# Reading the interface of a minibinder against lipoprotein Blc

The starting design was a 63-residue minibinder with three helices, set against the outer membrane lipoprotein Blc from Rikenellaceae.

Target sequence: MMEQDTIQNFDLKRYLGKWYEIARLDNRFERGLYAVTAEYSMRRDGKVRVVNSGRRGAPDGPVSRAEGKAKPGAPDDPRKPGFLKVSFFWIFYSPYYILEIDPDYQYVLVGGKNRKYLWILSRKPTLPQDITRRLIDKARQSGFDTSGLLFTEQSERTVY

Starting design: DYEALDPTKTEEELEKMSENGALEYFEKMYEKLKKRPGATPEILELYEKKLENMRIYFEDLNQ

The predicted pose of the binder on its target:
């Protein structure tokens, strides 16, 4: 169902690199984390390497890092390029729905399984409020409950 | 990675497993890892963390 809400014109190569987490629906894997980033790069096997980093307890706290991998969610359907699958636990993949991205690949709205996961990511550690509001509205249109959205504290000196 | 522990299985073969089958499989691989001479405490802790995170994720999805 959320697969139909994913963007239909997605270029993976342009998506690679570092993204700062601006906001999230809180989840057990990120609870207590600050300065959260995601970095995407190509693996030799053709999958995408995913490195999620953050700081535990405070923006300058101990580093928390997890490495995973991603692949197309529907590789045989060219109408769903914005649907990916991501795994941090060996062979278990979870859906990764790119719901909205700007033409310059500077900010993105990402949804996850059962509408329990939601992220707003940006190439910069900040995002203008009007853009953030539009992404939240898009998430609501896609059926997410955004009342518990947590805005992630970022640091200018975040380097992982 | 699991591939370093069991090169006889492909990712596709493992992806067909049920949640309980996957947990059982990786628990068995962890028991084999503990018996290997190169299994440092750091490597064992990393593997244990992945198993626990997998259990948590499946638990959250089934609520």
């Amino acid at each position: 169902m959320m697969e139909q809400d994913t963007i239909q014109n997605f270029d993976l190569k342009r998506y690679l690199g570092k993204w700062y987490e601006i906001a999230r629906l809180d989840n057990r894997f990120e609870r207590g984390l600050y300065a959260v980033t995601a970095e995407y790069s190509m693996r030799r096997d053709g999958k995408v390497r995913v490195v999620n980093s953050g700081r535990r307890g405070a923006p300058d706290g101990p580093v928390s890092r997890a490495e995973g991998k991603a692949k197309p969610g529907a590789p045989d359907d060219p109408r769903k390029p914005g649907f990916l699958k991501v795994s941090f636990f060996w062979i278990f993949y979870s859906p990764y729905y790119i719901l909205e991205i700007d033409p310059d690949y500077q900010y993105v709205l990402v949804g996850g399984k059962n509408r329990k996961y939601l992220w707003i990511l940006s190439r910069k550690p900040t995002l203008p409020q009007d853009i953030t509001r539009r992404l939240i509205d898009k998430a609501r249109q896609s059926g997410f409950d955004t009342s518990g959205l947590l805005f992630t504290e970022q640091s200018e000196r975040t380097v992982y | 990675d699991y591939e370093a522990l069991d090169p006889t299985k492909t990712e596709e073969e493992l992806e067909k497993m049920s949640e309980n089958g996957a947990l059982e499989y990786f628990e068995k691989m962890y028991e084999k890892l503990k018996k290997r001479p190169g299994a440092t405490p750091e490597i064992l802790e990393l593997y244990e963390k992945k198993l626990e995170n997998m259990r948590i994720y499946f638990e959250d999805l089934n609520q």

All structures and effects on binding described here were computed, and none was tested by experiment.

Helix 1 of the binder met the target's I91 through E11, L14 and E15, and its two glutamates paired with target lysines K47, K69 and K71. Binder residues F26, Y47, K50, L51 and M54 gathered around the target's W90. Along helix 3, N53, M54, Y57 and F58 between them covered the target's F29, F89 and F92. Near that helix's end, I56 and D60 met the target's R28, and L61 rested on its K113.

## F26L and I56E

Carrying F26L and I56E, the binder was predicted to be weaker than the starting design. F26 had rested on the target's W90 and I91, and I56 on its R28. The new design could not be placed reliably, so its contacts were unknown. Both substitutions removed hydrophobic surface, a plausible cost, but neither could be blamed individually. The starting design remained the current lead.

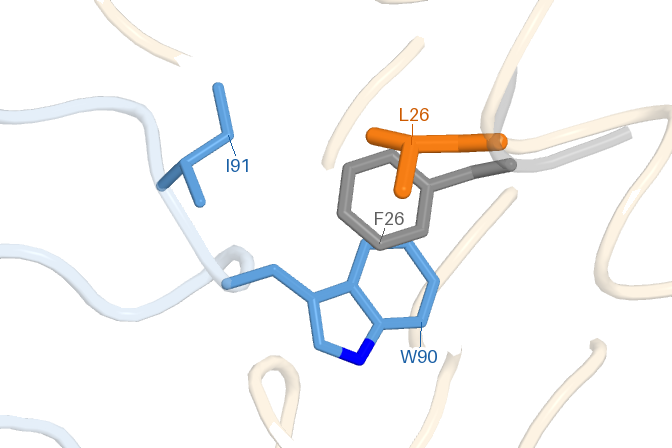
F26L, laid onto the earlier pose, with the old side chain in gray, the new one in orange and the target's W90 and I91 in blue. Each close-up shows one of several predicted models, with close polar atoms joined by dashes; a bond that most other predictions lack is treated as absent in the text.

## M54G

M54G rendered the binder far more potent in predicted binding. The methionine in helix 3 had lain against the target's F89 and W90, whereas glycine only grazed F89, and the pose shifted. Binder Y2 reached target E67, binder E3 paired with target R43, and binder L23 met target F89. The salt bridges to target K69 and K71 were lost, as was binder L51's contact with W90.

Glycine usually destabilizes a helix, but removing the side chain may have let the target's aromatic loop settle more favorably. This design became the current lead.

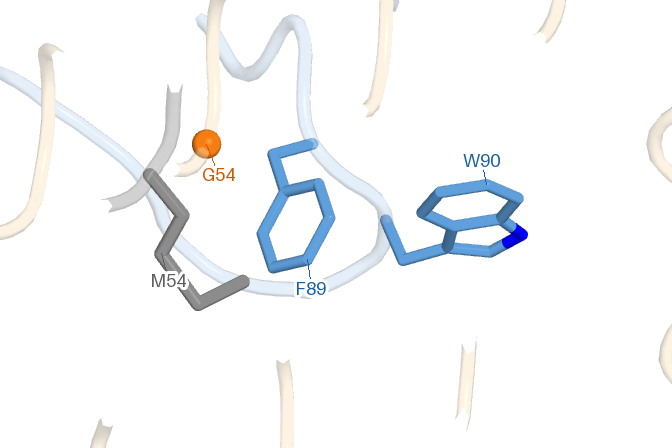
M54G beside the target's F89 and W90.

## K50L

With K50L, the binder was expected to bind far less readily than the current lead. In the shifted pose, K50 of helix 3 had donated a hydrogen bond to the backbone of target E67 while lying against target W90. Leucine offered hydrocarbon but no side-chain donor, which may explain why no dependable pose emerged. Lysine was retained.

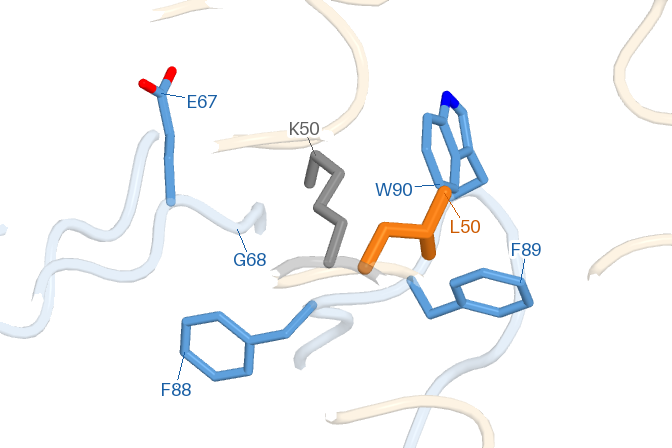
K50L, superimposed on the earlier pose, near the target's E67, F88, F89 and W90.

## D60S

D60S left the modeled binding about as tight as before. Near the end of helix 3, aspartate had formed a hydrogen bond to the target's Y117, which the shorter serine hardly reached. Contacts from binder Y2 to target E67 and from binder E59 to target R28 also disappeared. The hydrogen bond seemed dispensable, but with nothing gained, the substitution was not kept.

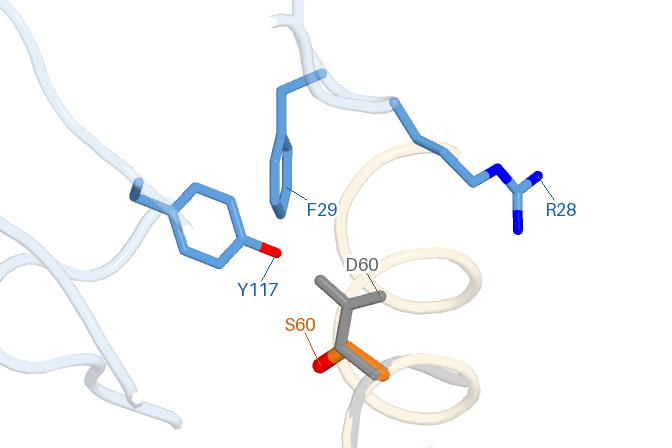
D60S with the target's R28, F29 and Y117.

## K50Y and I56F

Against the target, K50Y and I56F made for a far worse predicted binder. These helix 3 substitutions replaced the lysine that met target E67 and W90 and the isoleucine that lay on target R28 and F29. No trustworthy placement was found. The rigid aromatic rings may have fitted poorly, though losing the lysine could have been enough. The current lead stood.

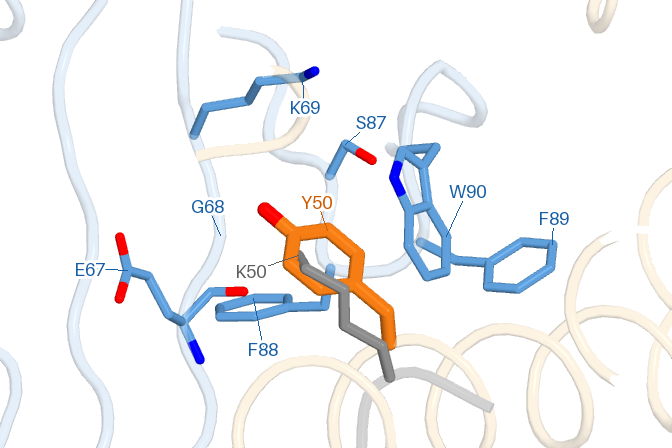
K50Y, laid onto the earlier pose, among target residues including E67, K69, F88 and W90.

## A22S and K50A

There was reason to expect that A22S and K50A made binding much weaker. A22 in helix 2 had touched the target's F92, a nonpolar partner less suited to serine's hydroxyl. Alanine at position 50 lacked both the amine that bonded to target E67 and the long chain that lay along W90. The resulting pose was uncertain, the two effects could not be separated, and both substitutions were dropped.

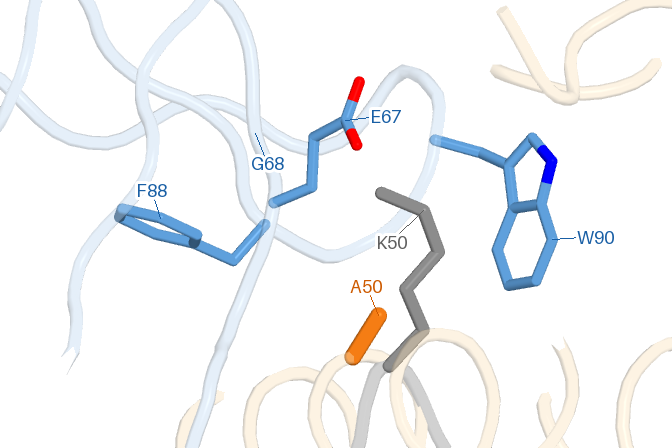
K50A, overlaid on the earlier pose, with the target's E67, G68, F88 and W90.

## K50L and N53K

Carrying K50L and N53K, the binder was predicted to be far weaker than the current lead. N53 had sat against the target's F29 and F88, about one helical turn from binder K50. The design had no reliable pose, just as with K50L alone. A nearby lysine apparently could not replace the one at position 50, although its own effect remained unknown. Neither substitution went forward.

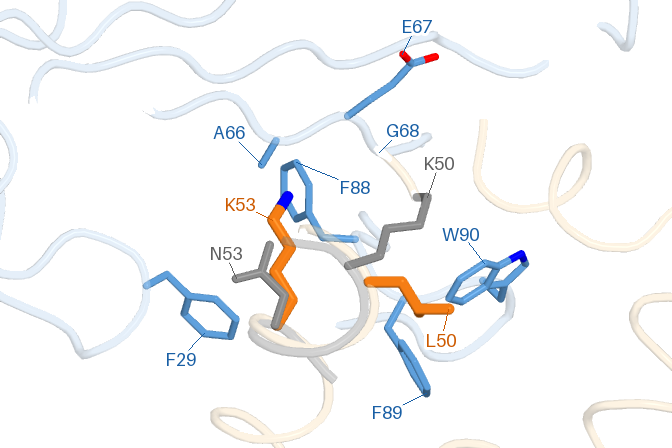
K50L and N53K, laid onto the earlier pose, near the target's F29, E67, F88 and W90.

## L51W and G54I

L51W and G54I rendered the binder far less potent in the predictions. Both helix 3 positions had only brushed the target's F89, and with larger side chains the binder could not be positioned with confidence. Isoleucine may have restored the bulk whose removal had helped at position 54, though tryptophan could also have crowded the loop. Light contact did not necessarily mean room to fill, and the pair was discarded.

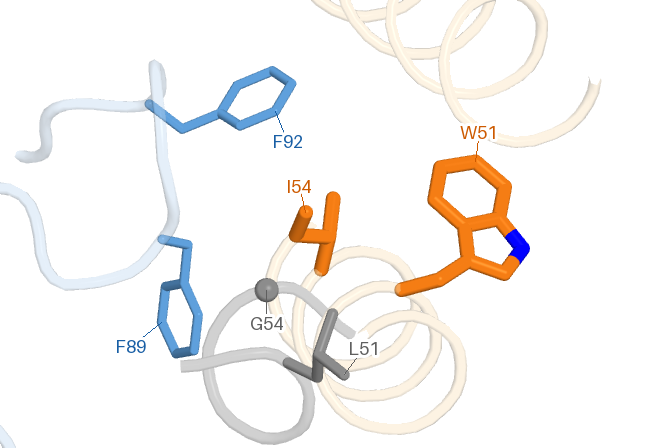
G54I and L51W beside the target's F89 and F92.

## L61V

With L61V, the binder was expected to bind much as before. Leucine, near the end of helix 3, had made only glancing contact with the target's K113 in the current lead, and valine did the same. Shortening such a peripheral side chain seemed to matter little, and leucine stayed.

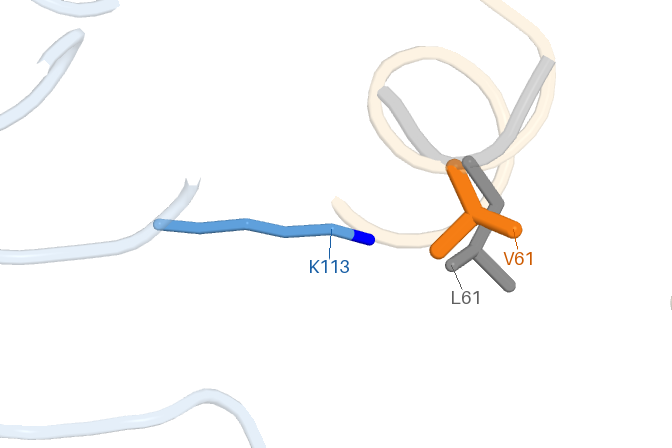
L61V next to the target's K113.

## D60E

D60E left the predicted binding about as tight as the current lead's. Glutamate preserved both the negative charge and the hydrogen bond to target Y117, while binder E59 lost contact with target R28. Together with D60S, this suggested that position 60 tolerated polar side chains of different lengths. The substitution was not adopted.

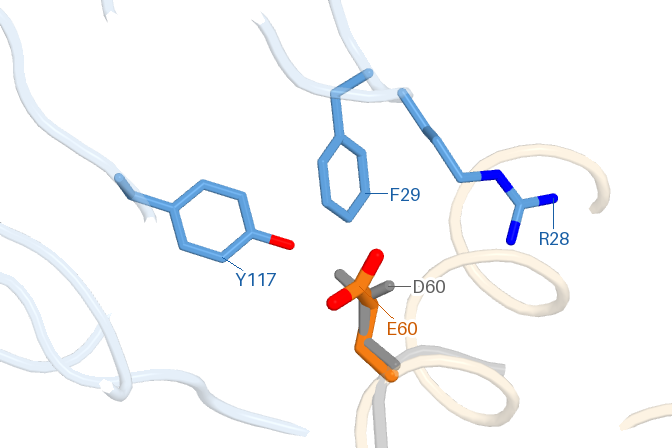
D60E with the target's R28, F29 and Y117.

## E11D and M29E

E11D and M29E made for a better predicted binder. In helix 1, aspartate kept the contact with target I91 and restored a salt bridge to target K47. Binder Y2 gained contacts with target R49 and V51, and binder E3 switched its salt bridge from target R43 to R44. Binder E15 and E59 lost touch with target I91 and R28, respectively.

Position 29 in helix 2 made no persistent target contact with either side chain. The new salt bridge offered the more direct explanation, but an indirect effect of M29E could not be excluded. Both entered the current lead.

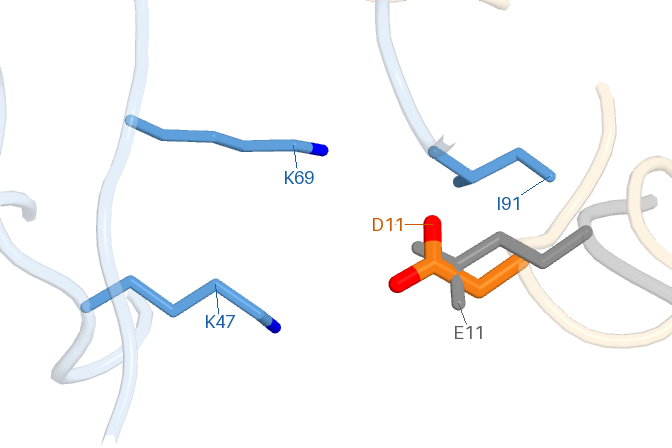
E11D near the target's K47, K69 and I91.

## D11E and K50N

There was reason to expect much weaker binding from D11E and K50N. Returning to glutamate kept the contact with target I91 but gave up the bridge to K47. Asparagine still touched target W90, yet lost the backbone hydrogen bond and salt bridge that K50 had made with target E67. Binder Y57 also lost its hydrogen bond to the backbone of target Y93. Nonpolar contact apparently could not make up for these polar links, and the current lead was kept.

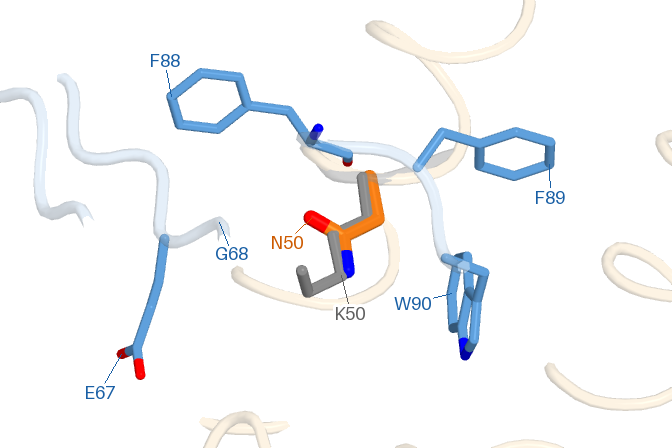
K50N among the target's E67, G68, F88, F89 and W90.

## F26M and L46G

Carrying F26M and L46G, the binder was computed to be far weaker. Methionine in helix 2 still lay against the target's F89 and W90, but glycine in helix 3 gave up leucine's contacts with target R65 and A66. Binder Y2 and E3 also lost contacts, while binder L14 and Y25 gained ones with W90. Lost packing, a more flexible helix or the missing aromatic ring could each have contributed. Neither substitution was retained.

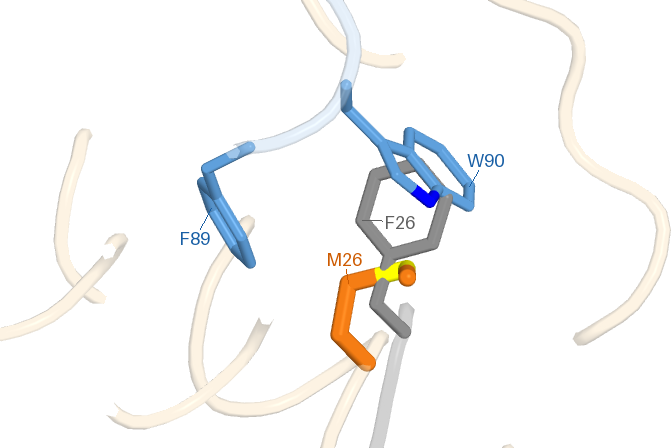
F26M against the target's F89 and W90.

## L5F

L5F rendered the binder less potent in modeled binding. In the binder's N-terminal loop, leucine had rested on target E67 while its backbone formed a hydrogen bond to target W90. Phenylalanine held neither contact. Binder Y2 left target R49 and V51, although binder E3 gained salt bridges to R43 and R49. The larger ring probably unseated the loop, illustrating how a side-chain change can cost a backbone bond. Leucine stayed.

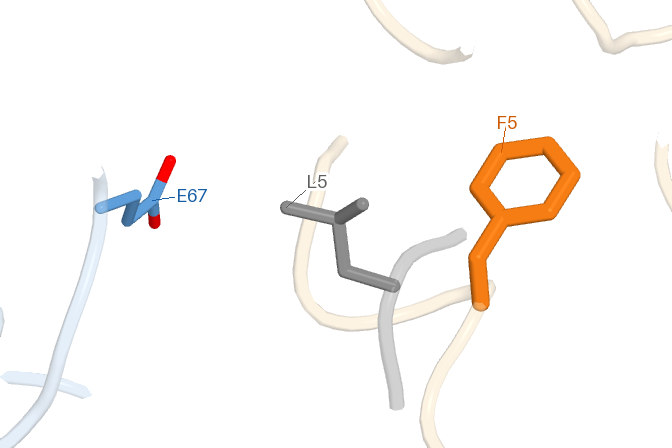
L5F beside the target's E67.

## L14V and Y47V

With L14V and Y47V, the binder was expected to bind far less readily. L14 in helix 1 had touched only target I91, whereas valine touched W90, I91 and F92. In helix 3, however, replacing Y47 removed its contact with target W90, and binder Y2, E3 and L5 each lost a contact. Losing the tyrosine ring may have outweighed the gains, though neither substitution was tried alone. Both were set aside.

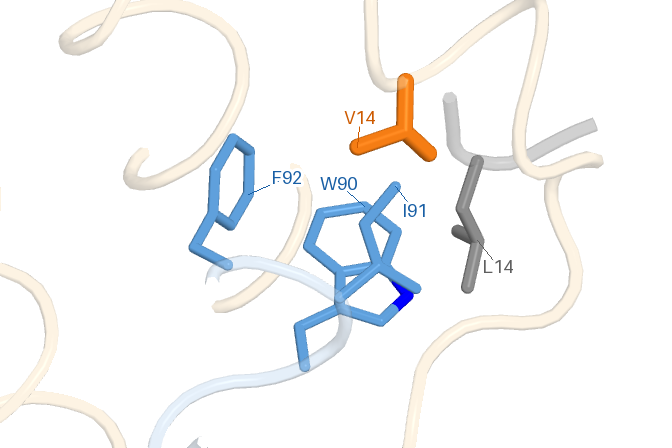
L14V with the target's W90, I91 and F92.

## L5F and K50R

L5F and K50R left the predicted binding less tight. Phenylalanine again lost leucine's contacts with target E67 and W90. Arginine stayed against W90 but, despite its positive charge, made none of lysine's interactions with E67. Because L5F alone had also been unfavorable, arginine's own cost was unclear. The current lead was unchanged.

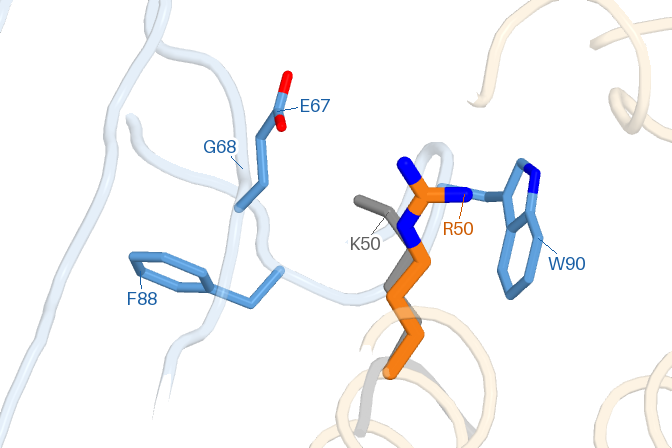
K50R near the target's E67, G68, F88 and W90.

## E3Y and D60Q

There was reason to expect that E3Y and D60Q made binding stronger. In the N-terminal loop, tyrosine still lay against target R44, exchanging glutamate's salt bridge for a hydrogen bond to that residue's backbone. Glutamine kept the hydrogen bond to target Y117 but lost the bridge that D60 had made with target R28 in the current lead. Binder E15 regained contact with target I91.

The earlier tolerance at position 60 made tyrosine a plausible source of the gain, but no design isolated it. Both substitutions were carried forward.

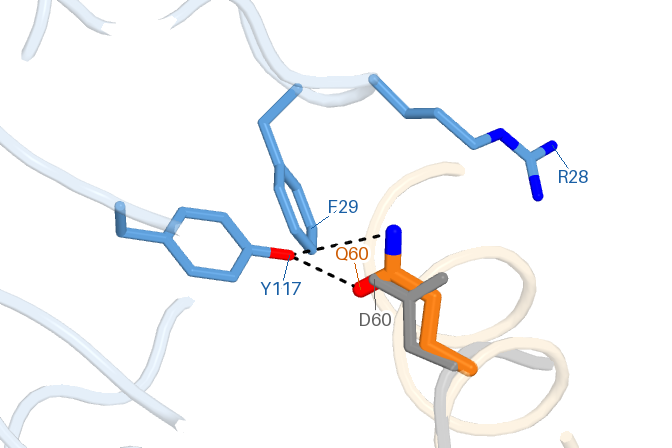
D60Q with the target's R28, F29 and Y117.

## What this target wants from a binder

The best design combined E3Y, E11D, M29E, M54G and D60Q. It was predicted to bind far better than the starting design, with a confidently modeled interface.

Final design: DYYALDPTKTDEELEKMSENGALEYFEKEYEKLKKRPGATPEILELYEKKLENGRIYFEQLNQ

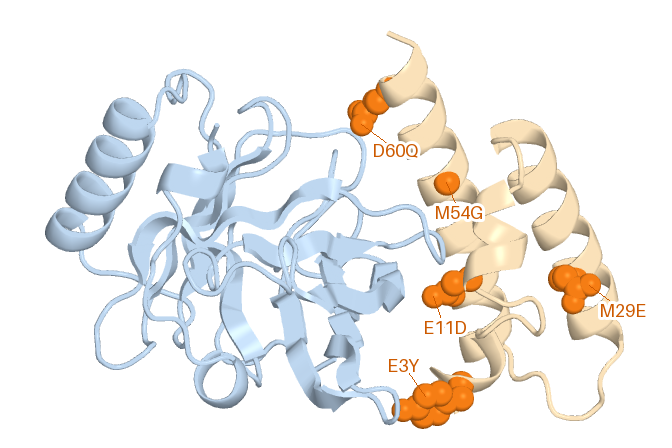
The whole final complex, with the target in pale blue, the binder in pale orange and side chains that differ from the start as orange spheres.

The predictions favored a largely hydrophobic cradle for the target's F89, W90, I91 and F92, built from binder L14, A22, L23, F26, Y47, Y57 and F58. Within it, they preferred glycine at position 54. Beside it, they favored lysine at position 50, whose chain lay on target W90 while its amine engaged E67. Binder L46 covered target R65 and A66, and binder N53 and I56 met target F29.

At the binder's N-terminus, leucine suited position 5 better than phenylalanine, with Y2 and Y3 extending the interface toward target R49, V51 and R44. Y3 and D11 were each favored only as part of a pair, and D11's bridge to target K47 did not persist in the final model. Binder position 60 accepted several polar residues, and position 61 accepted valine.

The predictions argued against replacing binder K50 or putting phenylalanine at position 5. On the less certain evidence of paired substitutions, they also disfavored adding bulk at positions 51 and 54 or trimming F26, L46 and Y47.